Side-chain swaps in a minibinder against a bacterial isomerase

The target is N-(5'-phosphoribosyl)anthranilate isomerase from Verrucomicrobiota.

Target sequence: MMLADVKVKCCGLTREEDVDLVLDLGADYCGFIVYPNSPRGLTLERAIQLAARVPESKRVLVDVAPTPDQIARYAASGFARIQLHGRGEETQGEIEGWASFSGPKRLWYAPRLRPGEPFPEAVLSSVDTILLDAFSSNQIGGTGQTGDWSGFAEFQRAYPATTWILAGGLNPQNVSEAIERSGARHIDVNSGVESAPGIKNPEKLQALFRVLKSDR

Starting binder: KEISKEMAQWMVGILKTAHEEGLAMTEKQKKEYEIVKDFRESNPGMDEEKSIEILRKLLQEVLDE

Predicted complex (target, then binder):
Amino acid sequence: MMLADVKVKCCGLTREEDVDLVLDLGADYCGFIVYPNSPRGLTLERAIQLAARVPESKRVLVDVAPTPDQIARYAASGFARIQLHGRGEETQGEIEGWASFSGPKRLWYAPRLRPGEPFPEAVLSSVDTILLDAFSSNQIGGTGQTGDWSGFAEFQRAYPATTWILAGGLNPQNVSEAIERSGARHIDVNSGVESAPGIKNPEKLQALFRVLKSDR
Amino acid sequence: KEISKEMAQWMVGILKTAHEEGLAMTEKQKKEYEIVKDFRESNPGMDEEKSIEILRKLLQEVLDE
């Protein structure tokens, strides 16, 4: 698989200049976090304002264990994708509730899984897309740690009808090996391309996209 | 595809907020909201747990169509 065929999400965007830069570099998705306890967290109003710079099909709104009120508002906010992280105790009914307003194609589900835990297949009846932070399923994306890439490959192989997104510690130095070992066709980058939480580093972003665009 | 009690609780909550705040709804969601609205109007003061179980069944009938 050519690295240029991998879809790239840049998450935790908090500044106009960082949004513009990742788009110019060719990001397939731009992530905006509205979870208040994230160091990259935005109000919904601020996330909408920033996202207005991004084509709707590339906009991803990110939260943790939302309420019904929040889901209703998120679905109406002009984001093509809504990425929801679990806390590890969600029932199937709750996840179905999260998907009920937009259907399985719009919801990106990020479960909290311990290493070695079997993936609960029932979730896949409600969502088409799973994001795995391969080292730290207990933390919300962009932890800066490298993940268990062979474990990701096992999930992707076991459930080939699902779209799998690899997250967790991806950076310009490890992304090529991560893709090779995981077989991922979709990746999520956050802290690995930052100077500080919520502040993207232009040199790291440029280096990342150079690796991903390995063409002549 | 089976609607659980929990899923119905979420659907009712989401539909209520979407309506109250004038948020966009699909035609299916508008139909689902009308079911919830008509039920609530016909059964004022009913216990919420009992209401959700009945609404679950009514919403399931729409899905099965």

Every structure and change in binding described here is computed, not measured.

Do Gln9Lys and Thr17Ser, both in helix 1, make this a better or a worse binder? A worse one, by prediction, so the starting sequence remains the parent, the best design so far. Position 9 has no steady contact either way. Thr17 hydrogen-bonds to target Asp69 and rests against it and Ala72, while serine keeps only the Asp69 packing. Binder Glu21 also ends up against target Arg73 and near the like-charged Asp69.

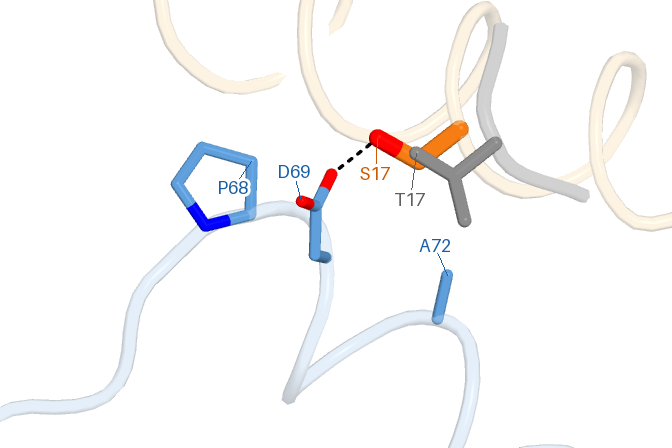
Thr17Ser beside target Pro68, Asp69 and Ala72, with the old side chain gray, the new one orange and target residues blue. These views use one predicted model apiece and draw its polar contacts as dashes; the text follows the consensus of the predictions, so the two can differ.

Do Ser4Lys and Glu6Asp weaken binding? Yes, greatly in the prediction, and no reliable complex emerges. Loop residue Ser4 only grazes target Gly93 and Glu96, while Glu6, in helix 1, hydrogen-bonds to target Thr91 and lies against Gly93. The shorter aspartate may not reach Thr91, though the lysine could also be responsible.

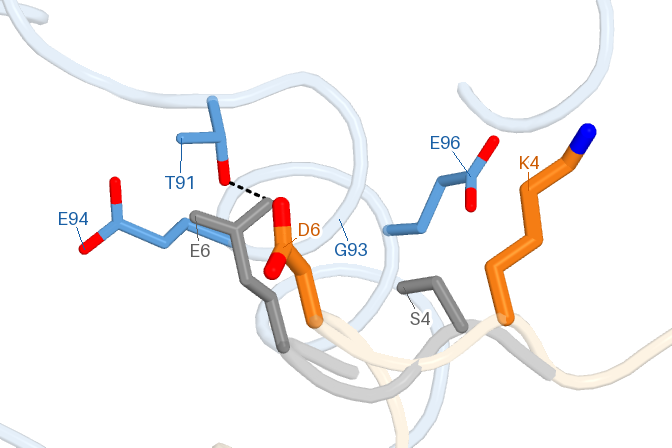
Glu6Asp and Ser4Lys near target Thr91, Gly93, Glu94 and Glu96.

Can you tell whether Glu6Lys with Asn43His improves or worsens binding? It sharply worsens predicted binding, leaving the binder's placement uncertain. Asn43 sits in a loop with no lasting target contact, so suspicion falls on Lys6, which cannot accept a hydrogen bond from target Thr91 as glutamate can.

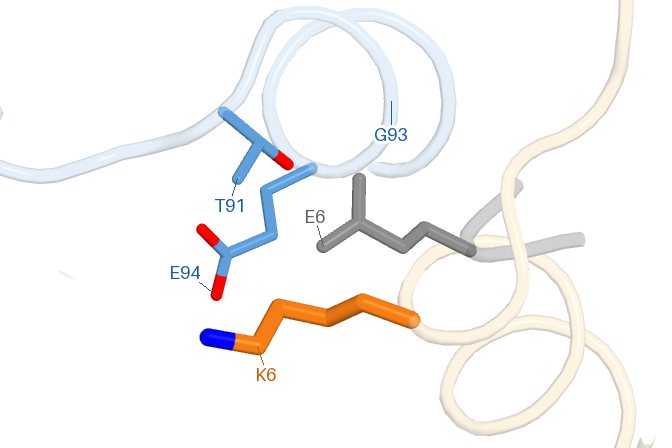
Glu6Lys near target Thr91, Gly93 and Glu94.

What happens to binding with Ala18Phe and Glu21Ser? It likely falls a long way, and no dependable pose is found. Ala18, in helix 1, lightly touches target Ala72 and Phe101, where a large ring may not fit. Serine also gives up Glu21's salt bridge to target Arg73, so the two effects are entangled.

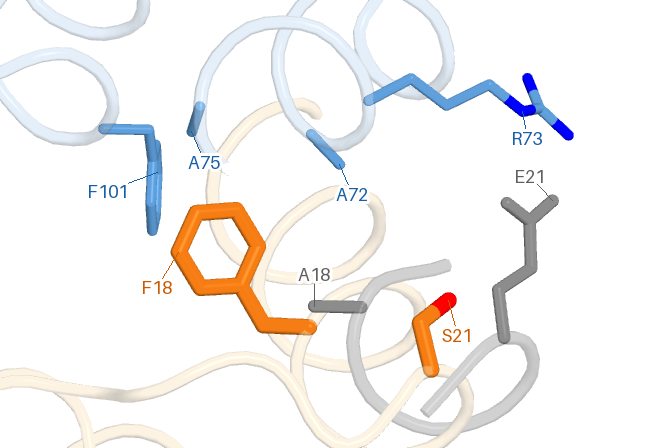
Ala18Phe and Glu21Ser near target Ala72, Arg73 and Phe101.

Would Met7Pro, Met11Gly and Leu15Phe give a better or a worse binder? A far worse one is predicted, with no settled pose. In the parent, Met7 lies against target Glu96 and Ser100, Met11 against Ser100, and Leu15 brushes Phe101. Proline and glycine remove the methionines' packing surface, and both tend to destabilize helices, so helix 1 itself may suffer.

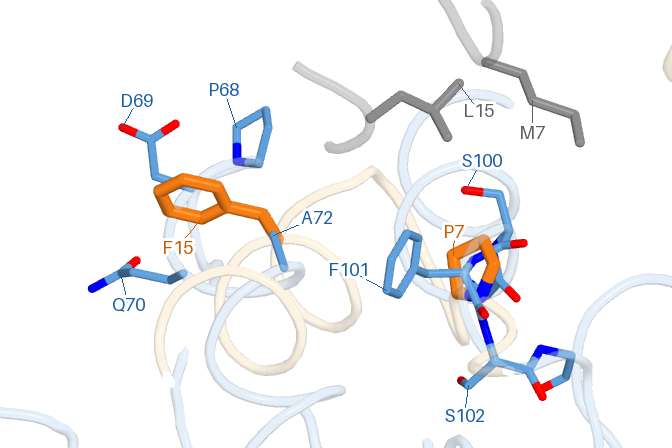
Leu15Phe and Met7Pro, overlaid on the parent's pose, with target residues including Pro68, Ala72, Ser100 and Phe101.

Do Glu2Gln and Leu63Tyr weaken binding? No, they are predicted to strengthen it, and this design becomes the parent. Neither position 2, in the opening loop, nor position 63, in helix 3, holds a steady target contact before or after. The contacts do not explain the gain.

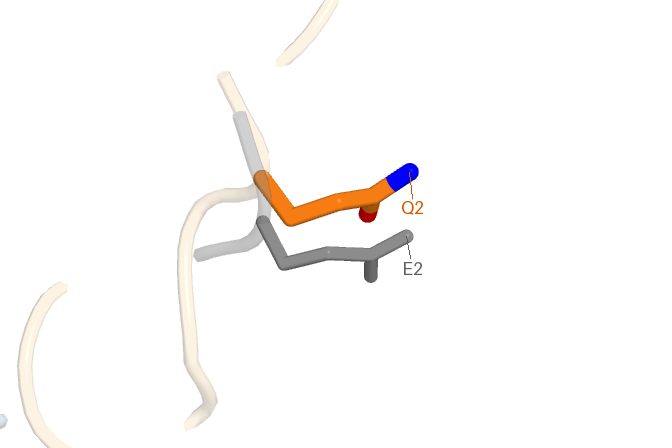
Glu2Gln, with no target residue close enough to be drawn.

Does Glu6Gln with Ile14Met improve or worsen binding? It worsens the prediction considerably. Gln6 keeps the hydrogen bond to target Thr91 and removes a like-charge pairing with Glu94, which looks harmless. Ile14, midway along helix 1, nestles among target Pro68, Ile71, Ala72 and Phe101, and methionine trades Ala72 for Gly97. A flexible chain may fill this hydrophobic patch less well than a branched one, but neither swap is tested alone.

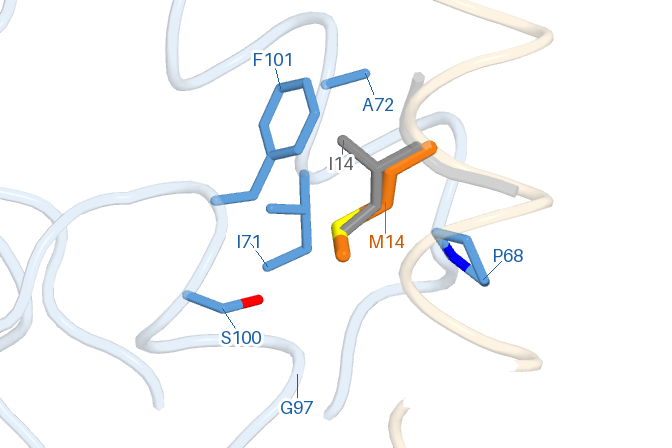
Ile14Met among target Pro68, Ile71, Ala72, Gly97 and Phe101.

How does binding change with Lys1Thr and Glu21Thr? It likely drops steeply, with no trustworthy pose. In this parent, Lys1 forms a salt bridge with target Glu96 and a hydrogen bond with Ser126, while Glu21 pairs with target Arg73. Threonine is short and neutral, so it can replace neither charge pair. Either loss could matter.

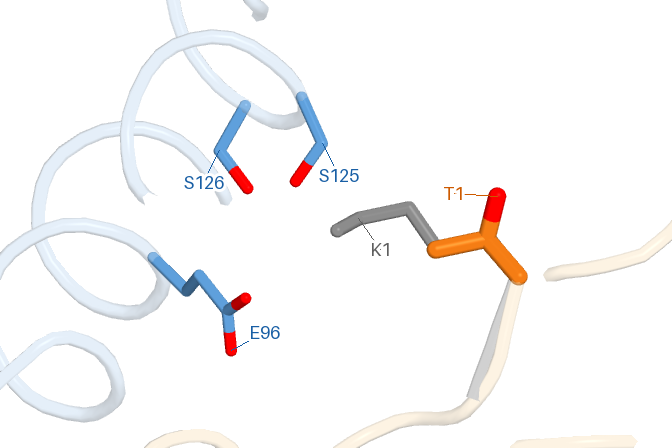
Lys1Thr, overlaid on the parent's pose, near target Glu96, Ser125 and Ser126.

Is the binder better or worse with Thr17Lys and Ala18Asp? Much worse, as modelled, and it finds no convincing placement. Lysine replaces the hydroxyl that bonds to target Asp69, although its charge could suit that neighbor. Aspartate puts a charge beside nonpolar target Ala72 and Phe101, which seems the likelier problem.

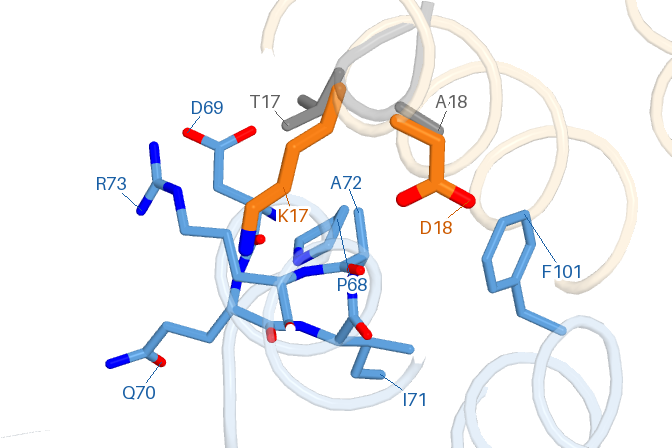
Thr17Lys and Ala18Asp, overlaid on the parent's pose, near target Asp69, Ala72, Arg73 and Phe101.

Do Thr17Ala, Gln29Asn and Glu32Phe weaken binding? No, predicted binding strengthens, and all three pass into the new parent. Ala17 still touches target Asp69 without the hydrogen bond, so that bond appears dispensable. In helix 2, Asn29 preserves glutamine's packing against target Phe101 and the hydrogen bond to its backbone, while Phe32 adds a faint contact with Ser100. Elsewhere, binder Met7 gains target Gly93, and binder Lys1 and Trp10 lose target Ser126 and Thr67, respectively. Alanine's liking for helices may help, but no single swap can be credited.

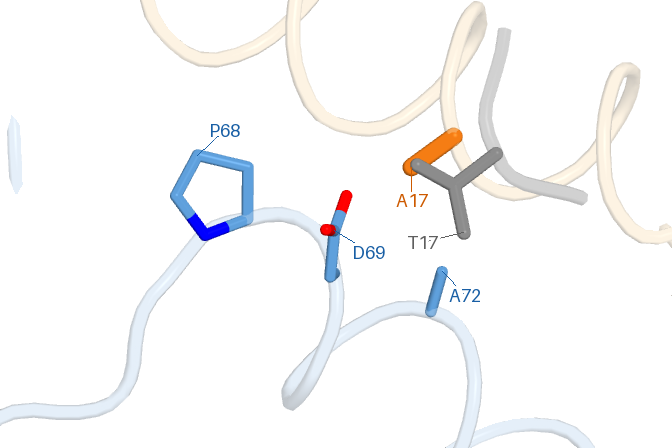
Thr17Ala beside target Pro68, Asp69 and Ala72.

Can you tell whether Met7Gln, Met11Val and Ile14Tyr improve or worsen binding? They worsen it severely in the model, which cannot place the binder with confidence. Met7 now lies on target Gly93 and Glu96, and Met11 skims Gly97 and Ser100. Glutamine is more polar, valine is shorter, and tyrosine may be too bulky for Ile14's spot between target Pro68 and Phe101.

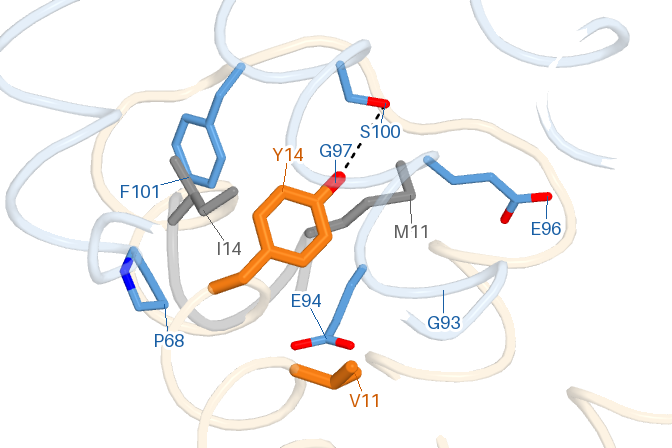
Ile14Tyr and Met11Val near target Pro68, Gly97, Ser100 and Phe101.

What happens to binding with Glu6Arg and Leu23Ile? It likely declines heavily, and no firm pose remains. Arginine might seem a good partner for target Glu94, but it cannot accept a hydrogen bond from Thr91. Leu23, in the loop after helix 1, covers target Ala72, Arg73 and Ala76, and isoleucine's earlier branch could disturb that fit.

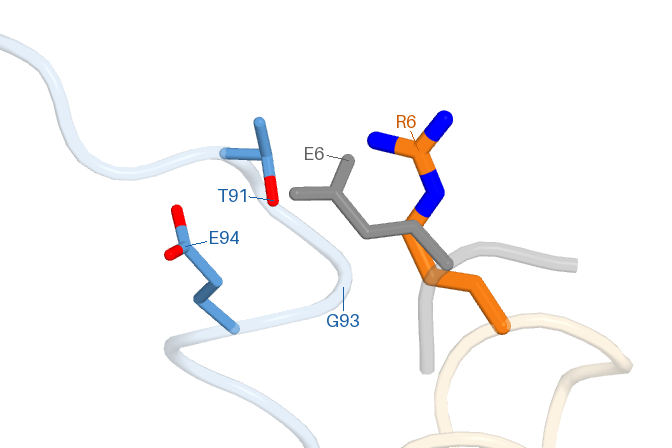
Glu6Arg near target Thr91, Gly93 and Glu94.

Do Glu21Asp and Leu23Met make a better or a worse binder? The computed result is far worse. Asp21 keeps the salt bridge to target Arg73 and stays near the like-charged Asp69, but loses glutamate's packing against Arg73. Met23 touches the same target residues as leucine. So little change hardly explains the drop, though aspartate's poor fit to helices may contribute.

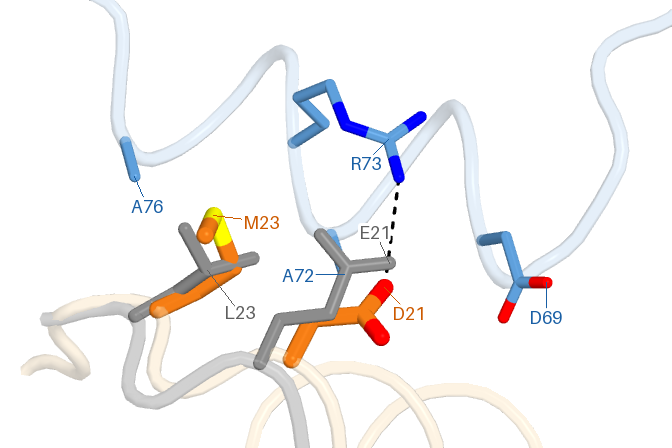
Leu23Met and Glu21Asp near target Asp69, Ala72, Arg73 and Ala76.

Do Met7Ile and Tyr63Arg weaken binding? Yes, by a wide predicted margin, and the complex becomes uncertain. Branched isoleucine may not lie across target Gly93 and Glu96 as slender methionine does. Tyr63 grazes target Ser100 and Ser126 in this parent, so losing its ring could also count.

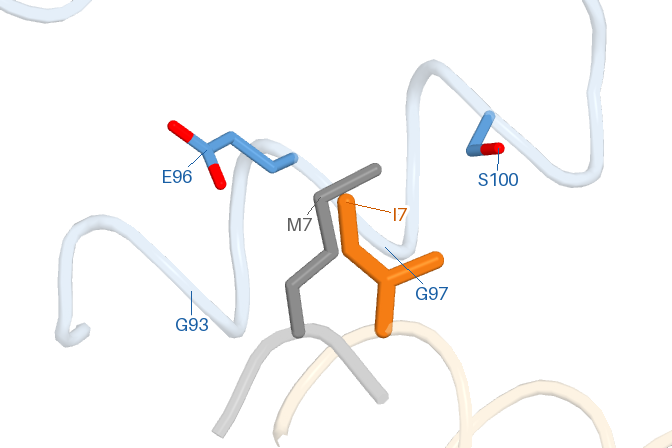
Met7Ile near target Gly93, Glu96, Gly97 and Ser100.

Do Glu6Arg, Met7Leu and Ile14Thr improve or worsen binding? They greatly worsen the prediction, giving no credible pose. Together they alter the hydrogen bond to target Thr91, the packing over Gly93 and Glu96, and the hydrophobic contact with Ile71 and Phe101. Threonine shares isoleucine's branching but is smaller and polar, probably a poor match for that patch.

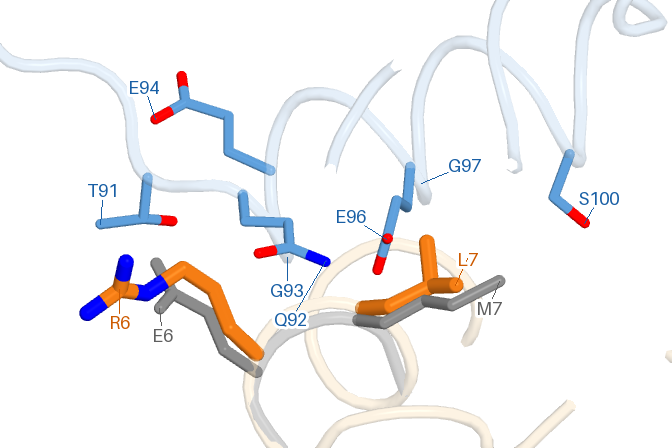
Glu6Arg and Met7Leu, overlaid on the parent's pose, near target Thr91, Gly93, Glu94 and Glu96.

What becomes of binding with Ala17Lys and Glu21Tyr? It likely goes down, although the binder still docks. Lys17 touches target Pro68 as well as Asp69, without forming a salt bridge. Tyr21 exchanges the Arg73 salt bridge for a hydrogen bond to Asp69 and lies against both, while binder Met11 settles onto target Ser100. The added contacts bring no predicted benefit, perhaps because this area accommodates large side chains poorly.

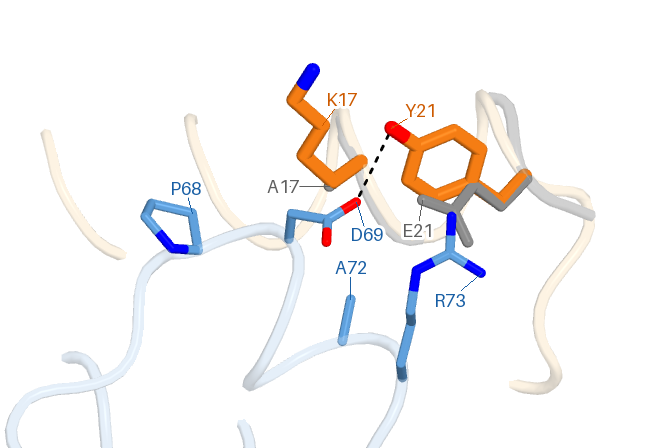
Glu21Tyr and Ala17Lys near target Pro68, Asp69, Ala72 and Arg73.

Do Glu21Ala and Glu61Pro turn this into a better or a worse binder? A better one, by prediction, and both swaps are kept. Ala21 only brushes target Arg73, giving up the salt bridge but also the like-charge pairing with Asp69. Position 61, in helix 3, has no steady contact either way, and binder Met11 firms up against target Ser100. Relieving repulsion with a helix-friendly residue may help, though proline's share is unknown. Losing the salt bridge therefore seems insufficient to explain the earlier setbacks with serine, threonine and tyrosine.

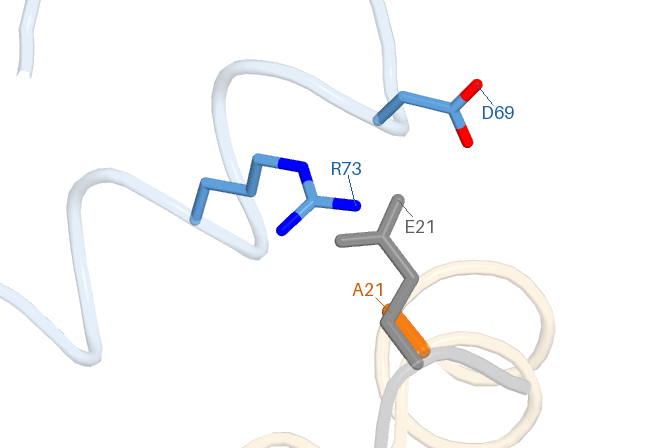
Glu21Ala near target Asp69 and Arg73.

This design is the best overall, with a confidently modelled interface and far better predicted binding than the start. It carries Glu2Gln, Thr17Ala, Glu21Ala, Gln29Asn, Glu32Phe, Glu61Pro and Leu63Tyr.

Final binder: KQISKEMAQWMVGILKAAHEAGLAMTEKNKKFYEIVKDFRESNPGMDEEKSIEILRKLLQPVYDE

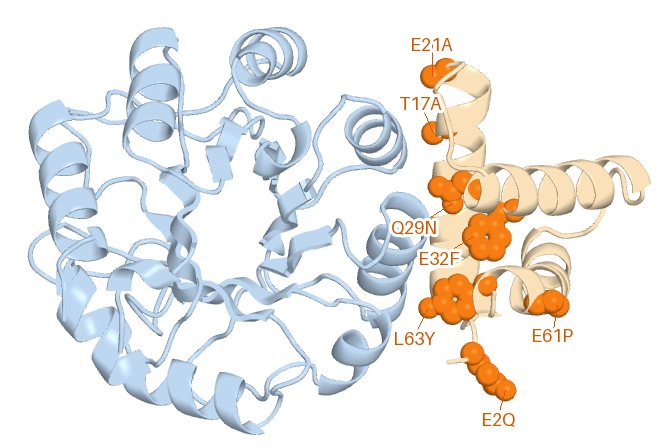
The final complex, with the target pale blue, the binder pale orange and side chains that differ from the start as orange spheres.

The predictions favor a largely nonpolar face on helix 1. Binder Trp10, never swapped, lies against target Pro68, Glu94 and Trp98. Branched Ile14 fills the patch at target Pro68, Ile71, Ala72 and Phe101, and binder Leu15, Ala18 and Met25 also meet Phe101. Flexible Met7 and Met11 cover the target helix from Gly93 to Ser100, while Leu23 covers Ala72, Arg73 and Ala76. Polar contacts complete the interface, joining binder Lys1 to target Glu96, Glu6 to Thr91, Asn29 to the Phe101 backbone and Tyr63 to Ser126.

Opposite target Asp69 and Arg73, the favored designs carry small, helix-friendly alanines at 17 and 21. The predictions argue against bulk or charge at 18, helix breakers in helix 1, and replacing Glu6, Met7, Ile14 or Leu23, even with similar residues. Because every swap came with others, these preferences remain inferences.